Side-chain replacements in a minibinder against transketolase

The target is transketolase from Gammaproteobacteria.

Target sequence: MPRAQTFTIGKGNVLREGTDITLIANGIMVAEALEAARQLEQEGVSAAVIDMFTLKPIDRMLVKNYAEKTGRIVTCENHSIHNGLGSAVAEVLVETCPVPMRRVGVKERYGQVGTQDFLQKEYGLTAHDIVSAARELL

Starting binder sequence: SYPGKNIHVVIAEPDPNDPKKVIAKIFNPDKGRYDPPETYNSTDDLIDALMAKFGMPDGDVRQAQQGNTLRIIIENKDSVIIIDIYQ

Predicted structure:
Amino acid sequence: MPRAQTFTIGKGNVLREGTDITLIANGIMVAEALEAARQLEQEGVSAAVIDMFTLKPIDRMLVKNYAEKTGRIVTCENHSIHNGLGSAVAEVLVETCPVPMRRVGVKERYGQVGTQDFLQKEYGLTAHDIVSAARELL
Amino acid sequence: SYPGKNIHVVIAEPDPNDPKKVIAKIFNPDKGRYDPPETYNSTDDLIDALMAKFGMPDGDVRQAQQGNTLRIIIENKDSVIIIDIYQ
Repeated sequence: MPRAQTFTIGKGNVLREGTDITLIANGIMVAEALEAARQLEQEGVSAAVIDMFTLKPIDRMLVKNYAEKTGRIVTCENHSIHNGLGSAVAEVLVETCPVPMRRVGVKERYGQVGTQDFLQKEYGLTAHDIVSAARELL
Repeated sequence: SYPGKNIHVVIAEPDPNDPKKVIAKIFNPDKGRYDPPETYNSTDDLIDALMAKFGMPDGDVRQAQQGNTLRIIIENKDSVIIIDIYQ
């Protein structure tokens, strides 16, 4: 018997407020983005974190509002940066509020089948990589 | 939206040898990485274990399916556990 009530998906979730930069993440990258925001705070950078569970349709108003609020966006995905979260966010930004952005994800074909649970380090998918991308925009 | 709450992140998948079971890993913010995966006898057992681990026996449990991912949210006034199960 299902223990949990079903809820309607489609809205992004703000996990952390911030004013200087917005980190939009999904999947395993949500935790990495929260850690990156904690590290950025230690350097005096106020980072918002958005968990964007739904990509189709993406929460366009949330993307627009945080682009306006912070002026800088880093997307964070455990996926190729092509045709994923970063692409969906970029499509929204170009029509609503163009701001500088960086995409953390699998960039070129890294294509390693069967690699171990530290794959994130090998593909540049850690909190450190998110902080580095954020610094390029600050 | 959960600003101001303690946020716990859990990633899981069905056990390939026994699909009733789940293999889950919990992000450890003190270490900045996921702890080693552990096997739970069911999704409900995982939920119970997480509620106990994070002191949330009163947590409200909700879920949503998107594609091959089941998201489970456990929330009370102070904390939220976000669980993504990649099926």

All structures and binding effects are computed rather than measured, so experiments might show otherwise.

(1) The D84P mutant is assessed here, and its predicted binding is weaker than that of the starting design, which remains the working design. Binder D84, in strand 7, only grazes target G27 and F53, and proline keeps no stable contact. With so little contact lost, the likelier cause is that proline, lacking a backbone NH, disturbs the strand.

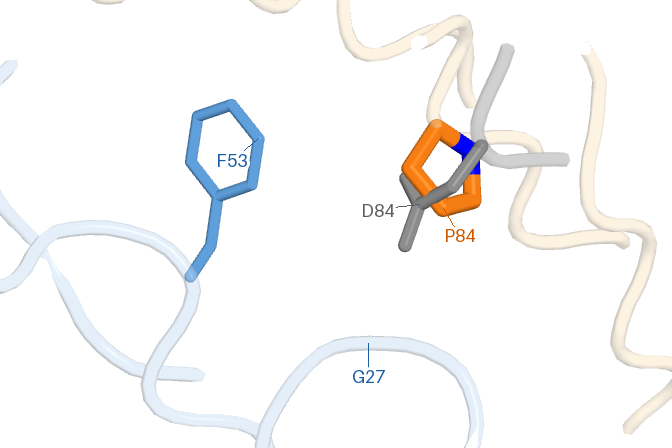
D84P beside target G27 and F53, with the old side chain gray, the new one orange and target residues blue. Throughout, dashed lines are the polar contacts of just the one model drawn; the discussion ignores those that don't recur across predictions.

(2) After D44L/A64L/D84E, modelled binding deteriorates sharply. In the working design, D44 in helix 1 lies against target R3, A64 in strand 5 meets target F7 and I9, and D84 sits at the margin. The mutant cannot be placed reliably on the target, so its contacts are unknown. Leucine may overfill the space at position 64, but no replacement is isolated.

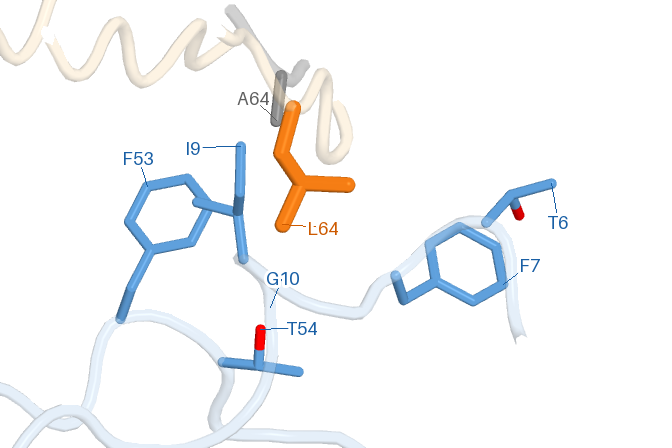
A64L with target T6, F7, I9, G10, F53 and T54.

(3) As far as predicted binding goes, S1N/V9W/A64D is detrimental. In strand 1, V9 touches target A31, whereas tryptophan also reaches target L15, V30 and L34. The terminal residue shifts its hydrogen bond from the target V14 backbone to target N13, and binder Y2 loses its backbone bond to V14. D64 brings a charge against target F7 and F53. The lost bonds or the poorly accommodated carboxylate may outweigh tryptophan's wider reach.

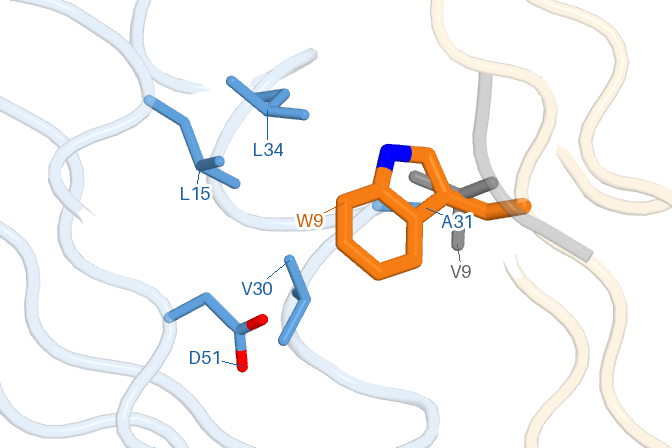
V9W with target L15, V30, A31, L34 and D51.

(4) For the R62M mutant, computed binding is on par with that of the working design, which is retained. Both side chains rest against target F7 from strand 5, suggesting that this contact uses the aliphatic stem of arginine and has little need of its charge.

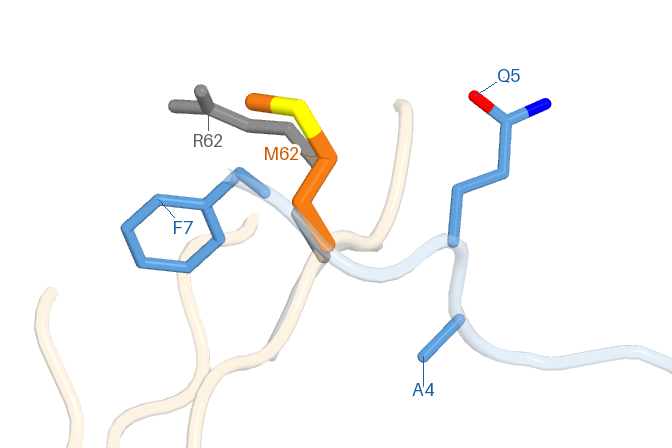
R62M with target A4, Q5 and F7.

(5) Predicted binding improves after Q66Y, which enters the working design. Q66, in strand 5, contacts target I9, F53 and T54, hydrogen-bonding to T54 and the F53 backbone. Tyrosine lays its ring against target F53 and T54 and bonds instead to the backbone of target L55 and K56. A rigid ring with a polar tip appears to suit this loop, which offers both nonpolar surface and accessible backbone.

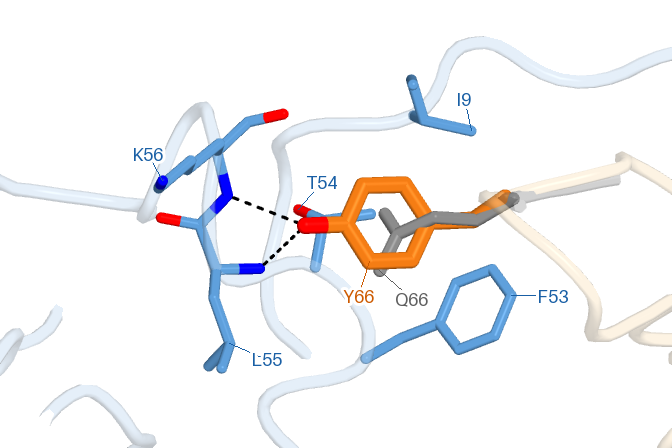
Q66Y with target I9, F53, T54, L55 and K56.

(6) For binding, G32Y/R62H/Y86T is predicted to be detrimental. Y32 in strand 3 turns a marginal contact with target E35 into a close one and hydrogen-bonds to target R38, while H62 settles against target F7. However, T86 in strand 7 gives up a light touch on target G27 and I28, and binder S1 releases target V14. These losses may matter more than the gains.

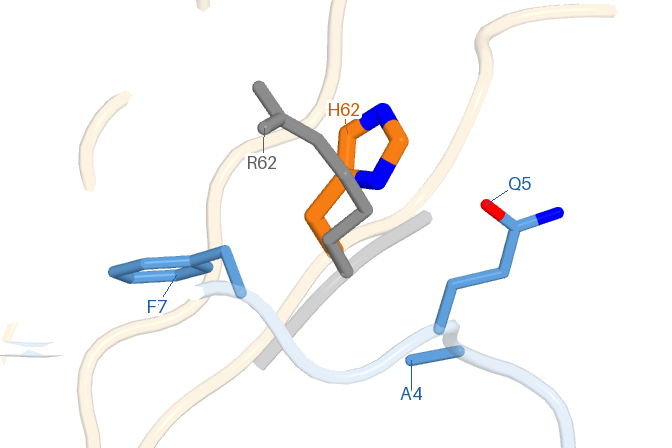
R62H with target A4, Q5 and F7.

(7) The D44L mutant has weaker modelled binding than the working design. Aspartate only brushes target M1 and R3, and leucine makes no lasting contact. Elsewhere, binder D48 loses its salt bridge to target R3, binder V61 leaves target A4, and binder Q63 loses its backbone bond to target F7. An acidic helix surface may help hold the target's N-terminal segment in place.

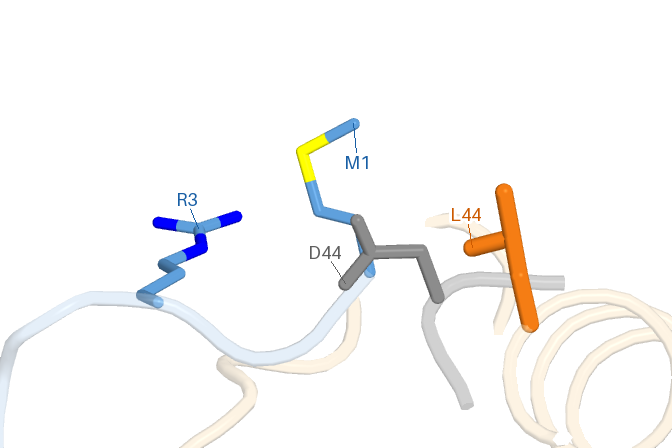
D44L with target M1 and R3.

(8) After S1D/Y2F/Y66D, computed binding deteriorates. D1 and F2 preserve their predecessors' contacts along target N13 to L15. D66 keeps only target F53, losing target T54 and the bonds to L55 and K56. The contacts thus implicate position 66, without isolating it, and a new salt bridge from binder D44 to target R3 apparently fails to compensate.

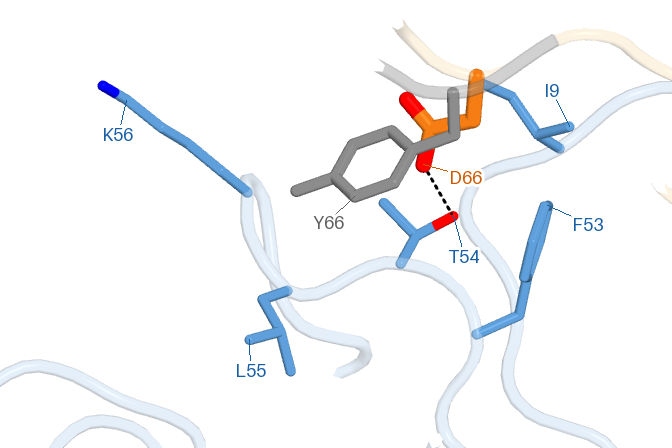
Y66D with target I9, F53, T54, L55 and K56.

(9) In terms of predicted binding, Y2L/R62L/Y66A is detrimental. L2 still touches target N13 and L15, but both it and binder S1 lack their bonds to target V14. L62 sits against target F7, while A66 reaches only target F53. Losing hydrogen bonds at two separate sites plausibly accounts for the decline.

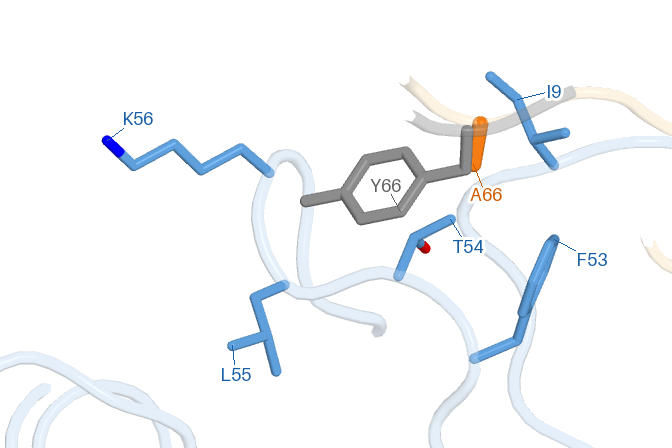
Y66A with target I9, F53, T54, L55 and K56.

(10) For the P3S mutant, predicted binding is stronger than that of the working design, and the replacement is kept. Proline, in the N-terminal loop, leans on target V14 and E17. Serine forms a backbone-to-backbone hydrogen bond with V14 and also bonds to the E17 backbone. The amide NH that proline lacks probably lets the loop pair with this target strand. Meanwhile binder S1 releases V14, and binder K25 gains a bond to target Q116.

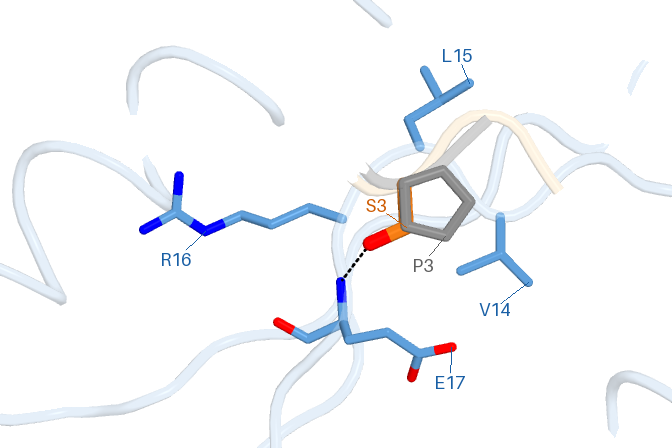
P3S with target V14, L15, R16 and E17.

(11) Modelled binding deteriorates after Y66F. The ring still meets target I9 and F53, but the contact with target T54 and the bonds to the L55 and K56 backbone disappear. Because only the hydroxyl is removed, the result suggests that this group is an important part of tyrosine's contribution.

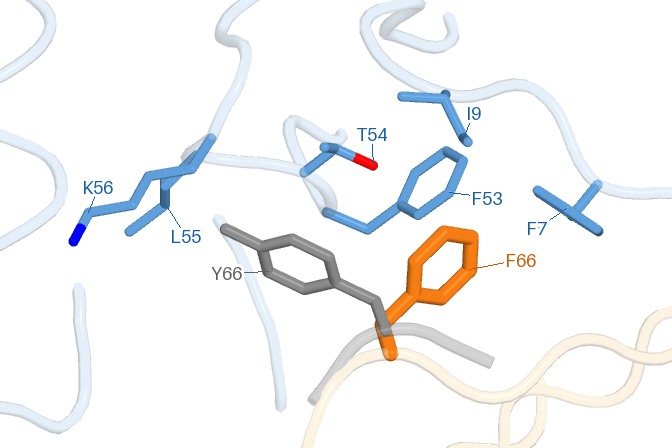
Y66F with target F7, I9, F53, T54, L55 and K56.

(12) As far as computed binding goes, Y66S is detrimental. Of tyrosine's partners, serine retains only target F53. Its hydroxyl presumably sits too close to the binder's main chain to reach target L55 and K56, so placement seems to matter as well as chemistry.

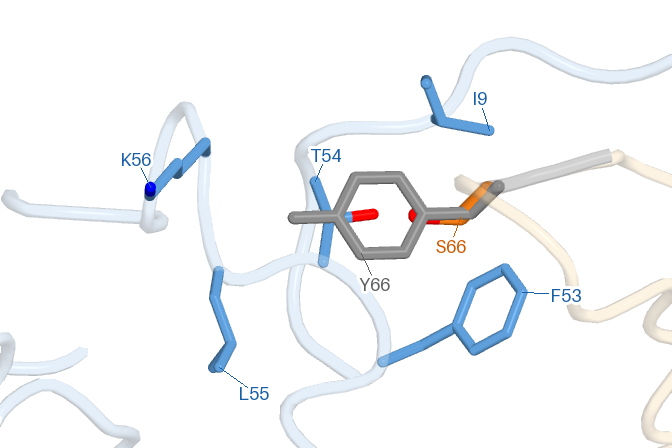
Y66S with target I9, F53, T54, L55 and K56.

(13) The K25I/T43I/R62K mutant is predicted to bind more strongly than the working design, and succeeds it. In strand 2, I25 trades lysine's hydrogen bond to target Q116 for a nonpolar contact with target I28, and binder I11 gains target G27. Position 43, in helix 1, has no persistent contact before or after, and K62 loosens the contact with target F7. Better hydrophobic enclosure of target I28 is a plausible cause, although the three effects cannot be separated.

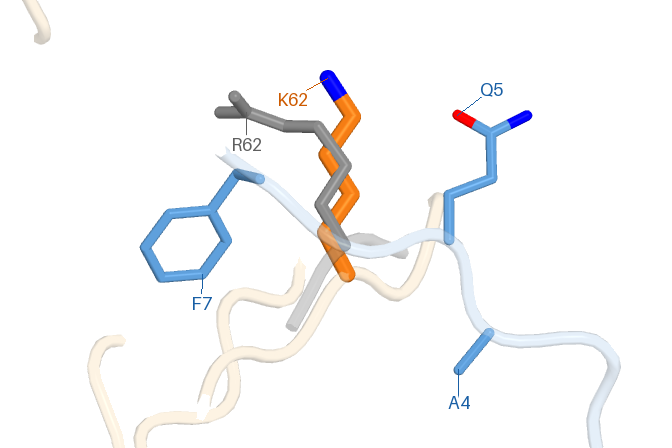
R62K with target A4, Q5 and F7.

(14) After Y2F/Y66N/I73L, predicted binding remains comparable, and the working design is unchanged. F2 keeps the contacts with target N13 to L15, and L73 in strand 6 stays against target F7. N66 loses the bonds to target L55 and K56 but touches target I9 and F53 and bonds to the F53 backbone. That may partly compensate, yet glutamine makes similar contacts and trails tyrosine, so the contacts do not fully explain the result.

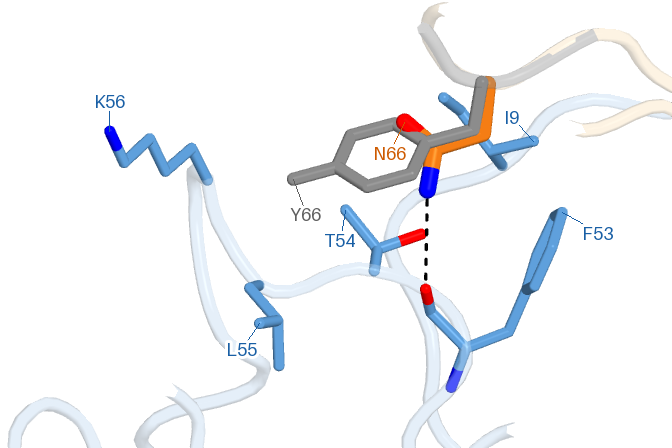
Y66N with target I9, F53, T54, L55 and K56.

(15) For modelled binding, E13Q is neutral, and it is not adopted. Glutamate in strand 1 lies against target L119, whereas glutamine meets target F118 and hydrogen-bonds to target D117. The two arrangements appear equivalent, suggesting that the charge is dispensable.

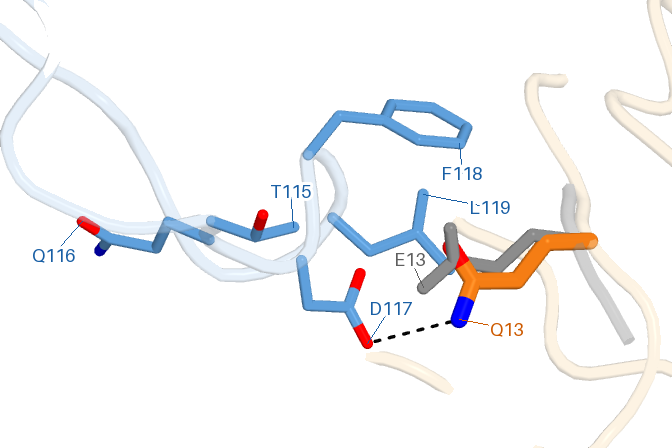
E13Q with target T115, Q116, D117, F118 and L119.

(16) For the S1D/V9A/F27I mutant, predicted binding is far weaker than that of the working design. D1 loses the bond to target V14 and approaches the like-charged target E17. A9 scarcely reaches target A31, and I27 in strand 2 keeps A31 but loses target E35. Binder I11, I25 and Y34 also lose interactions with target G27 or I28. Since D1 keeps its contacts in mutant 8, the smaller hydrophobic side chains are the likelier cause, although repulsion may contribute.

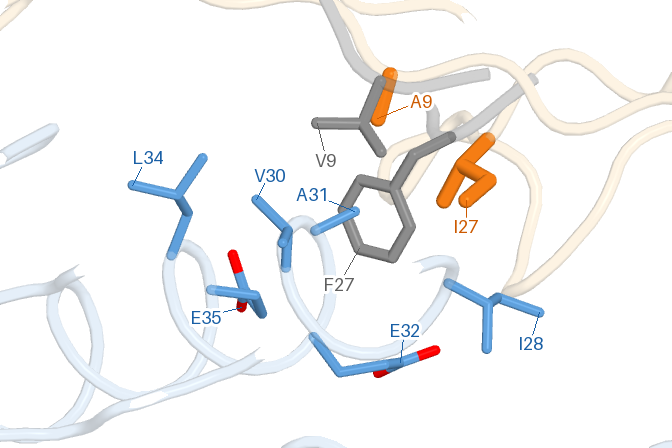
F27I and V9A with target I28, V30, A31, E32, L34 and E35.

The best design overall carries P3S/K25I/T43I/R62K/Q66Y. It is predicted to bind far better than the starting design, and its interface is modelled with confidence.

Final binder sequence: SYSGKNIHVVIAEPDPNDPKKVIAIIFNPDKGRYDPPETYNSIDDLIDALMAKFGMPDGDVKQAQYGNTLRIIIENKDSVIIIDIYQ

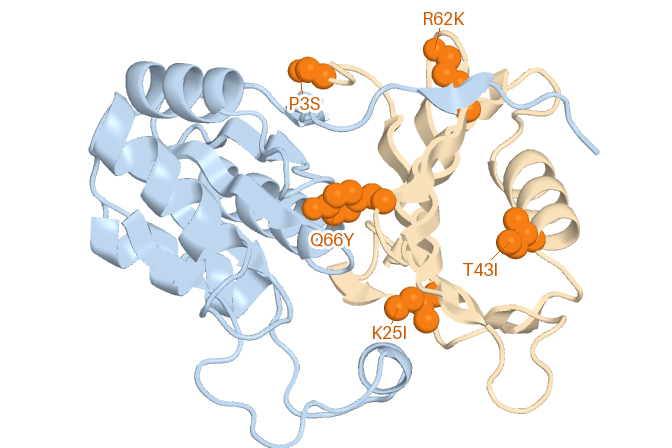
The final complex, with the target pale blue, the binder pale orange and side chains that differ from the start as orange spheres.

The predictions favor a binder that engages three regions. At the target's F53 to K56 loop, they favor tyrosine at binder position 66, combining a ring with a hydroxyl that reaches the backbone. Nearby, binder A64, T69 and I73 cover target F7 and F53, and binder R71 pairs with target D51. Along target N13 to L15, they favor backbone pairing through binder positions 2 and 3, with an aromatic residue at 2 and serine rather than proline at 3. Around target I28 and the adjoining helix, they favor substantial hydrophobic side chains, as in binder I7, V9, I11, I25, F27 and Y34.

Binder positions 13 and 62 tolerate loss of charge. The predictions disfavor proline at 84, leucine in place of aspartate at 44, and phenylalanine or serine at 66. On the less direct evidence of combined replacements, they also disfavor alanine or aspartate at 66, bulk or charge at 64, and shrinking positions 9 and 27 together.